# Reading a minibinder's interface with a DUF6314 protein

The target is a DUF6314 domain-containing protein from Pseudomonadota, possibly one domain of a longer chain. The starting design is a 91-residue minibinder.

Target sequence: MEPGGAQLHGDAVFARFGEGALAYRESGILTLADGRVFSACRQYRYRLSEDSVVVEFADGPHIGTQFLSLSFSRTDTGLEASGVYACGDDTYHATYRILGPAAFEVVIMVQGPAKAYELVSRYSRSG

Starting design: MEDKFKVEKSIKLKDKKIPILLFYVKDDDEYVYAFIVLYNDDDGEERVDVYMIEKDDDEAFEELLRKYNENFDEDLFYWYVDYDSDDEIIQ

Predicted starting complex, target first:
Amino acid sequence: MEPGGAQLHGDAVFARFGEGALAYRESGILTLADGRVFSACRQYRYRLSEDSVVVEFADGPHIGTQFLSLSFSRTDTGLEASGVYACGDDTYHATYRILGPAAFEVVIMVQGPAKAYELVSRYSRSG
Amino acid sequence: MEDKFKVEKSIKLKDKKIPILLFYVKDDDEYVYAFIVLYNDDDGEERVDVYMIEKDDDEAFEELLRKYNENFDEDLFYWYVDYDSDDEIIQ
């Protein structure tokens, strides 16, 4: 694993939230390139339907608004969905890949006039 | 019923551009922003600048935006649950 500007190691929990939705809570330790560490957490709401998922912010200043709209389809490597989130002049391209019953990943590529980075999130079932 | 995962995240800079990560720590009674700037310097060395800003100090926040990215829009958050850094707060 090549360290970039920051890494997070933590836990993510999906819990049932009413009908047709999951509450997502993530918590972990963010380690910066200079060795400083922070406790961090993040919340989303996943609203499920047949082959689609809407991801909503469940914390922060945009709480309750849509982050991503994802439609899953089968590819050679498994189920995959992509979505785009636009904020100001920045664009976030998110790709979810379901790698198996115990693992998935999310890659978000961020591009804007003054920034370009990639956030890779790898999930493995723990309980 | 819960479905639990271990999660590993990494942020990889693509160019010498300066991505600004804003962590919004929300607590009903108090919170701070951690304004974190990840960048590569001119020699390609990875650098990190961290500023802790009180939520009511909009002037300090706007000053940091101007310093690092005048067109920054806030769009990716990590929350601090417990803070144990001695980082300087800009007032």

The binder's first strand lies between two target strands, forming backbone hydrogen bonds with target residues 6–14 on one side and 116–126 on the other. Its fifth strand pairs with the target around Cys41, and its middle strands lie near target Leu32 and Phe38.

All structures and effects here come from computation, with none measured by experiment. Each trial mutates the current lead, the best design so far, and its mutations are carried forward only if the variant takes over that place.

## The first strand and its surroundings

What do Glu2Ser, Val7Asn and Trp79Tyr do together? Binder Glu2 touches target Val13, Val7 pairs with target Gly10 beside Tyr123, and Trp79 contacts target Cys41, Asp59 and Gly60.

The combination is predicted to diminish binding, and no reliable complex emerges. A polar amide may suit the snug site at position 7 poorly, but no single mutation can be blamed.

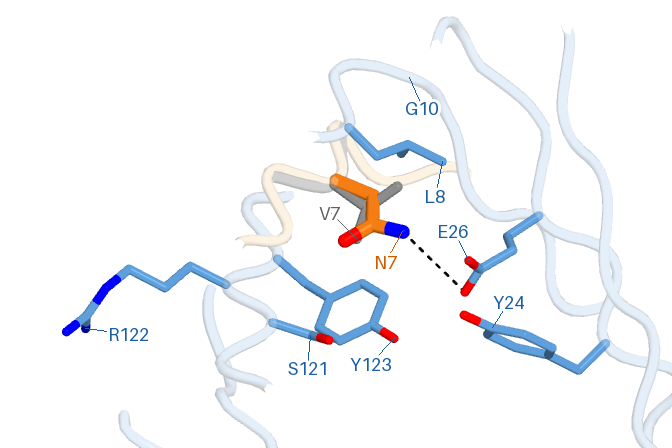
Val7Asn near target Gly10, Glu26 and Tyr123, with the old side chain gray, the new one orange and target residues blue. Here and below, any dashes link polar atoms that lie close in one sampled model; only those that persist from model to model count as bonds in the text.

How does the design fare with Lys12Met and Lys17Glu? Binder Lys12 bonds through its backbone to target Glu118, while Lys17 rests against target Ala114 and Lys115.

Both are predicted to be tolerated, without a gain. Met12 keeps the backbone bond and leans on target Glu118, while Glu17 has no lasting contact. Neither lysine's charge appears essential.

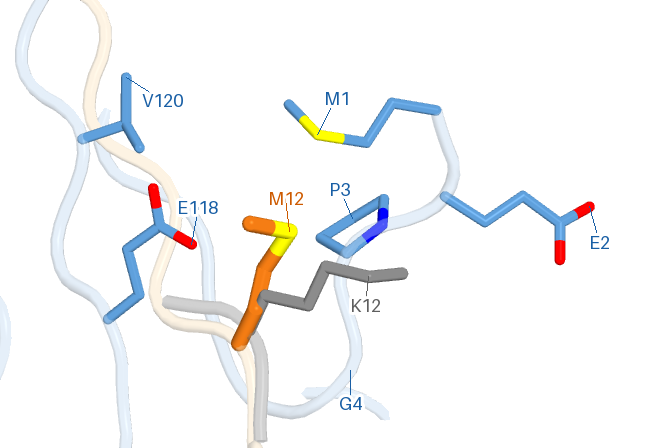
Lys12Met beside target Glu118 and Val120.

What follows from Phe5Pro with Glu46Asp? Binder Phe5 pairs with target Ala12 and nestles among target Phe14, Phe104 and Tyr123. Glu46 touches target Gly4.

This pair is predicted to be damaging, and the binder's placement becomes uncertain. Proline lacks both the aromatic ring and the backbone NH used in strand pairing, making it the likelier cause.

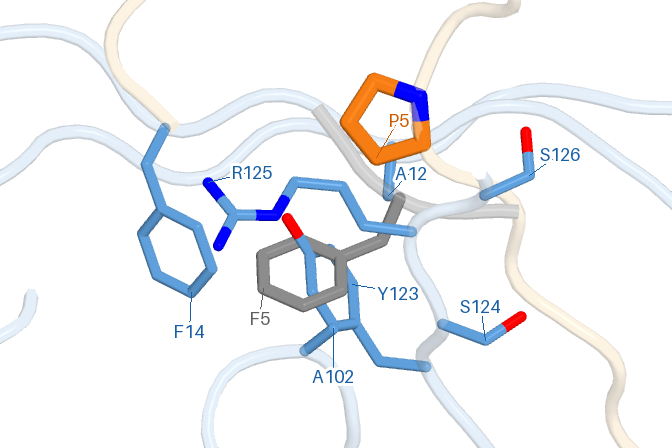
Phe5Pro among target Ala12, Phe14 and Tyr123.

Suppose two lysines turn acidic, through Lys4Asp and Lys12Glu? Binder Lys4 contacts target Val13 and bonds to the backbone of target Ser126, while Lys12 pairs with target Glu118.

The prediction is that binding probably diminishes. Asp4 only grazes the target, and Glu12 keeps its backbone bond but brings negative charge close to target Glu118. Since methionine is tolerated at 12, repulsion is a plausible contributor, as is the lost bond at 4.

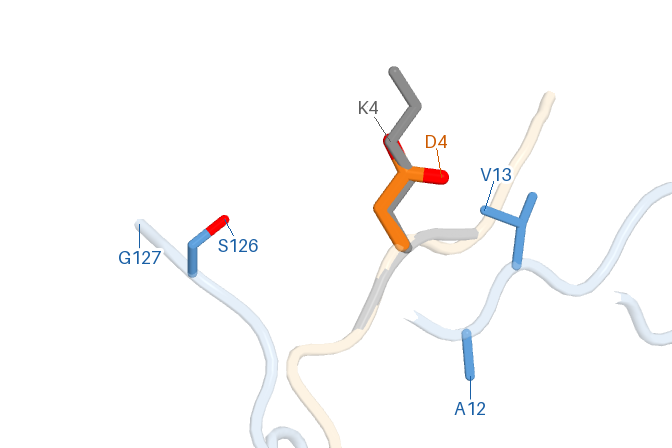
Lys4Asp near target Val13 and Ser126.

## The later strands and nearby loops

What is the effect of Leu13Phe, Trp79Glu and Asp87Glu? Binder Leu13 brushes target Ala116 and Tyr117, Trp79 pairs with target Cys41 and hydrogen-bonds to target Asp59, and Asp87 has no regular partner.

Binding is predicted to diminish, with no dependable arrangement found. Replacing a broad ring with an acid beside target Asp59 could be costly, although the other mutations may contribute.

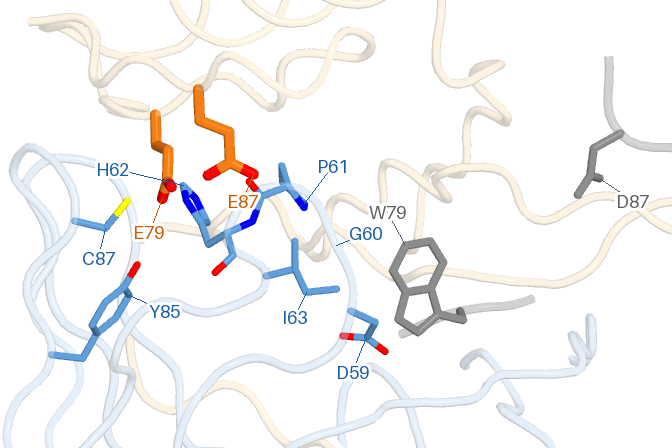
Trp79Glu and Asp87Glu overlaid near target Asp59, Gly60 and His62.

Where do Glu8Met and Glu46Asp leave the design? Binder Glu8 lies against target His9 and pairs with target Arg122, and Glu46 sits by target Gly4.

Predicted binding is essentially unchanged. Met8 preserves both contacts, while Asp46 hydrogen-bonds to the backbone of target Gly4 but approaches the like-charged target Glu2. Tolerance of Glu46Asp here strengthens the case against Phe5Pro.

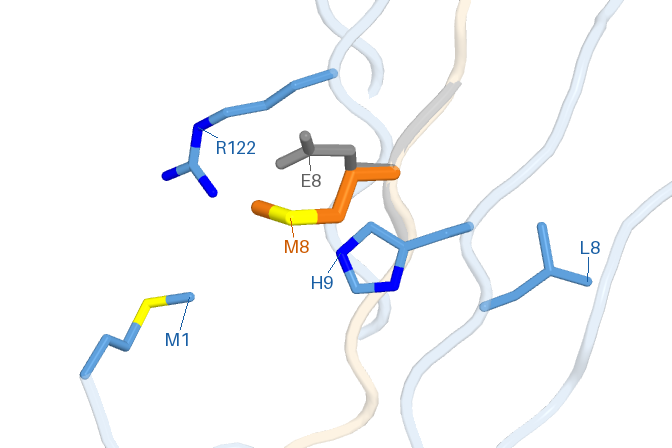
Glu8Met beside target His9 and Arg122.

What about Val48Arg with Asp75Met? Binder Val48 touches target Leu32, Ala33 and Asp34, and Asp75 touches target Tyr92.

The mutations are predicted to be tolerated, and the current lead stays. Met75 reaches a hydrophobic patch of target Phe67, Tyr92, Ile108 and Leu119. Arg48 gives up valine's contacts and sits near the positive target Arg36, so a gain and a loss may cancel.

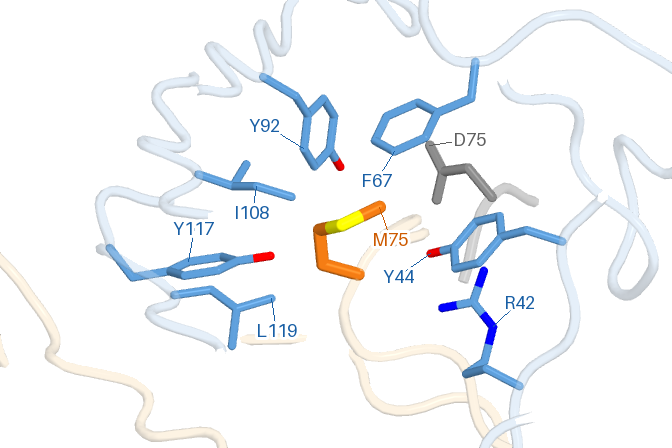
Asp75Met overlaid near target Phe67, Tyr92, Ile108 and Leu119.

How do Phe5Glu, Phe77Asp and Trp79Tyr play out? Binder Phe5 sits by target Phe14 and Tyr123, Phe77 meets target Arg42 and Pro61, and Trp79 covers target Cys41.

The set is predicted to be severely damaging, leaving no credible docking. Glutamate at 5 would put a charge among aromatic rings, which fits a need for a hydrophobic residue there. With three aromatics altered, however, the blame cannot be divided.

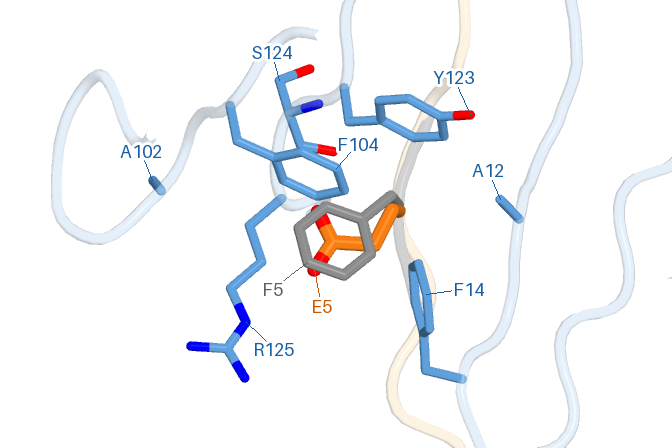
Phe5Glu among target Phe14, Phe104 and Tyr123.

## Along the paired strand

What comes of Glu2Ile, Glu8Val and Pro19Leu? Binder Glu2 touches target Val13, Glu8 meets target His9 and Arg122, and Pro19 rests on target Tyr117.

Together they are predicted to boost binding, and the variant becomes the current lead. Ile2 contacts target Ala15, Val8 adds target Gln7, and Leu19 stays on target Tyr117. Binder Met1 also gains a backbone bond to target Arg16. Isoleucine and valine favor strands and may steady the pairing, which could explain why Met8 brought no evident gain, but none of these mutations is tested alone.

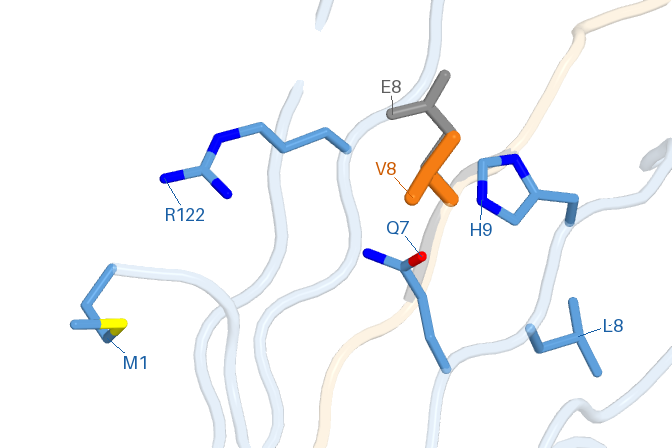
Glu8Val beside target Gln7, His9 and Arg122.

What happens with Ser10Leu, Val25Trp and Tyr80Lys? In the current lead, Ser10 hydrogen-bonds to target Gln7 and pairs with target Val120, Val25 skims target Phe38, and Tyr80 touches target Ser39.

Predicted binding diminishes sharply, and the complex cannot be placed with confidence. Leucine cannot make serine's side-chain hydrogen bond, and tryptophan may crowd the binder's fold, but the cause remains open.

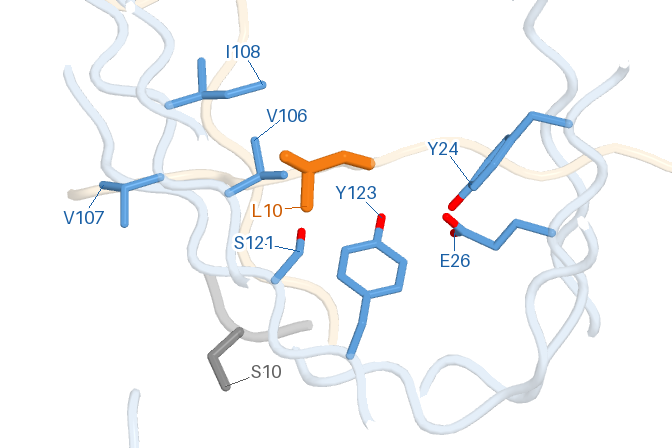
Ser10Leu overlaid near target Tyr24, Ser121 and Tyr123.

How does Val7Asn behave alongside Asn71Lys? Binder Val7 contacts target Gly10, Asp11 and Tyr123, whereas Asn71 is only loosely near target Ala114 and Lys115.

The pair is predicted to be highly damaging, with no trustworthy binding mode. Both variants carrying Val7Asn lose ground, suggesting that this site prefers a nonpolar, strand-forming residue. Lys71 might also repel target Lys115.

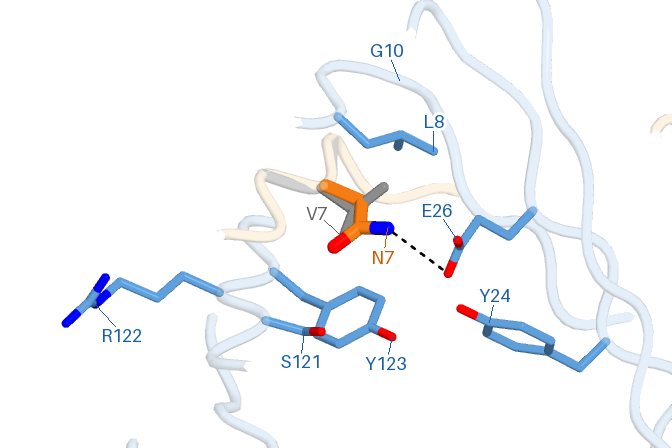
Val7Asn near target Gly10, Tyr24 and Tyr123.

What do Lys4Glu, Lys6Phe and Tyr78Trp bring? Binder Lys4 now only skirts the target near Val13, Lys6 forms a salt bridge with target Asp11 and pairs with target Ser124, and Tyr78 touches target Ala40.

They are predicted to diminish binding greatly, and no convincing complex forms. Phenylalanine cannot keep the salt bridge, which is one plausible reason. An acid at 4 or extra bulk at 78 could also matter.

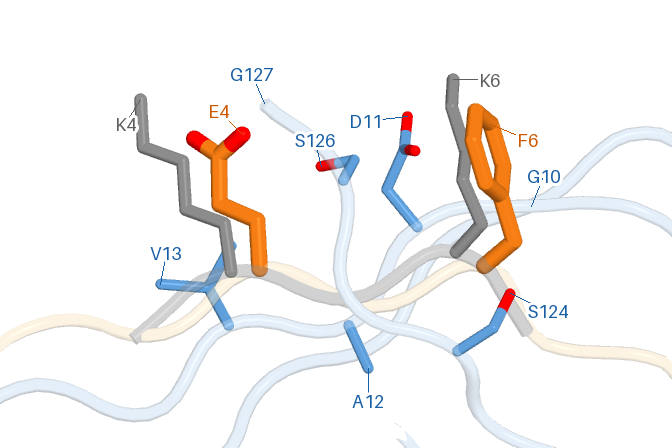
Lys6Phe and Lys4Glu near target Asp11, Val13 and Ser124.

## The loop before the fifth strand and other contacts

What results from Asp75Pro, Phe77Leu and Tyr78Ser? In the current lead, Asp75 touches target Tyr92 and makes a backbone hydrogen bond to target Arg42. Phe77 is only just in reach of that arginine, and Tyr78 lies on target Ala40.

The trio is predicted to be advantageous and is carried forward as the current lead. Leu77 settles against target Tyr117 and Leu119, Ser78 takes over the bond to target Arg42, and Pro75 has no consistent contact in this model. The loop seems to rearrange so that leucine meets a hydrophobic surface, though the credit belongs to the set.

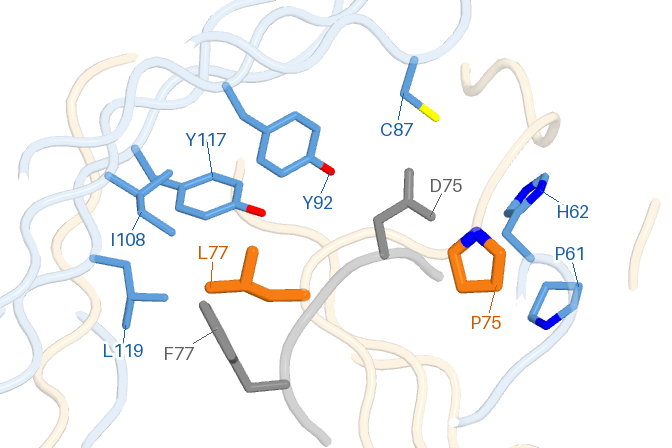
Asp75Pro and Phe77Leu near target Tyr92, Tyr117 and Leu119.

How do Tyr24Leu, Leu38Phe and Leu77Lys compare? Binder Tyr24 lightly meets target Phe38, Leu38 touches target Gly5, and Leu77 lies on target Tyr117 and Leu119.

A large loss of binding is predicted, and the binder shifts position. Leu24 pairs with target Cys41, Phe38 touches target Gly4 and Gly5, and Lys77 forms a salt bridge with target Asp89. These contacts apparently fail to repay the loss of leucine's hydrophobic fit and of binder Asp15's backbone bond to target Ala116.

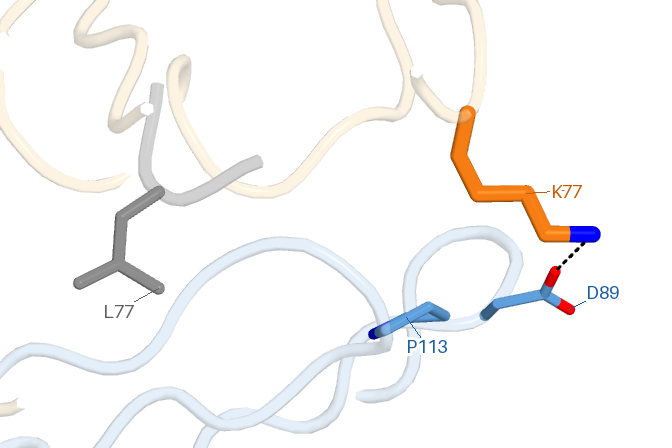
Leu77Lys overlaid near target Asp89 and Pro113.

What is the outcome of Lys9Ala with Ala34Val? Binder Lys9 pairs with target Leu8, forms a salt bridge with target Glu26, and hydrogen-bonds to target Ser121 and Tyr123. Ala34 has no persistent target contact.

This is predicted to be very damaging, leaving the binder without a well-defined position. Alanine removes the whole side-chain network at 9, the likeliest explanation, although Val34 could disturb the binder's fold.

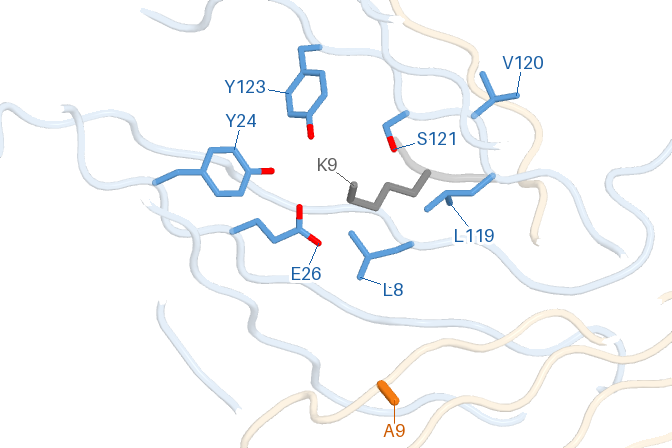
Lys9Ala overlaid near target Glu26, Ser121 and Tyr123.

What do Ile2Leu, Ile11Gly and Leu77Asn do? Binder Ile2 now only brushes target Val13 to Ala15. Ile11 pairs with target Ala6 and, like Leu77, contacts target Tyr117 and Leu119.

Binding is predicted to diminish steeply, and no reliable placement remains. The mutations at 11 and 77 both strip hydrophobic cover from the same patch, and glycine may also loosen the strand.

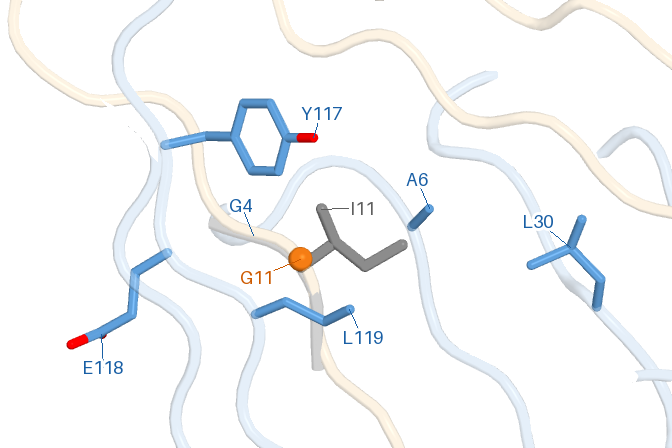
Ile11Gly near target Ala6, Tyr117 and Leu119.

How do Leu76Val and Val81Ile affect the interface? Binder Leu76 touches target Tyr92, and Val81 touches target Ser39.

The two are predicted to boost binding and join the current lead. Val76 reaches target Phe67 as well as Tyr92, and Ile81 moves onto target Phe38. Both may fit these aromatic surfaces more closely, though their separate shares are unknown.

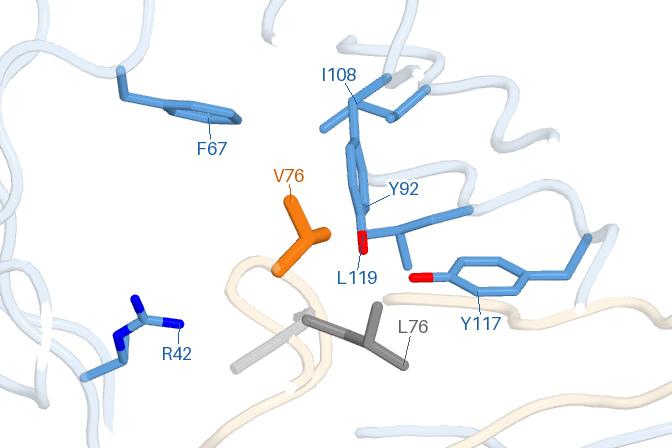
Leu76Val overlaid near target Phe67 and Tyr92.

## The complete interface

That variant is the overall best. It carries Glu2Ile, Glu8Val, Pro19Leu, Asp75Pro, Leu76Val, Phe77Leu, Tyr78Ser and Val81Ile, and is predicted to bind far better than the start, with a confidently modelled interface.

Final design: MIDKFKVVKSIKLKDKKILILLFYVKDDDEYVYAFIVLYNDDDGEERVDVYMIEKDDDEAFEELLRKYNENFDEPVLSWYIDYDSDDEIIQ

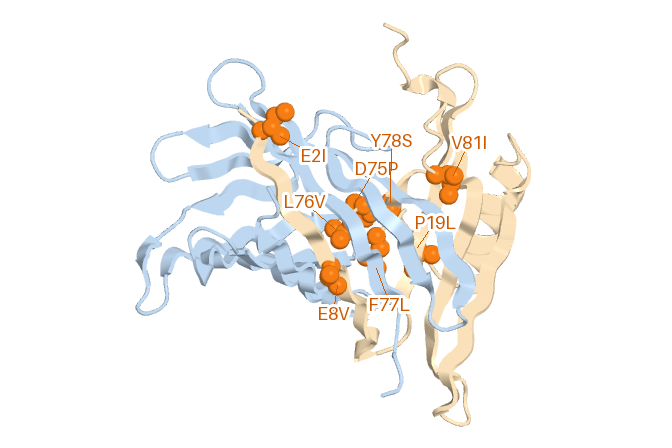
The final complex, with the target pale blue, the binder pale orange and side chains that differ from the start as orange spheres.

The predictions favor a long binder strand with its backbone pairing intact on both sides. Along it, they favor an aromatic ring at 5 for target Phe14, Phe104 and Tyr123, and branched hydrophobic residues at 7 and 11. Lysines at 6 and 9 complement target Asp11 and Glu26. Positions 8 and 12 appear more permissive, with valine at 8 part of an advantageous set.

They also favor a compact hydrophobic loop at 75–77. In the final model, Pro75 meets target Phe57, Tyr85, Cys87 and Tyr92, Val76 meets target Phe67, and Leu77 covers target Tyr117 and Leu119. Beyond the loop, Trp79 lies against target Leu8, Leu30 and Cys41, and Ile81 against target Phe38.

Because the mutations come in groups, the warnings are inferences. The predictions argue against proline or glycine within the paired strand, polar or charged residues at 5, 7 and 77, acids at 4 and 12, and the loss of Lys6, Lys9 or Trp79.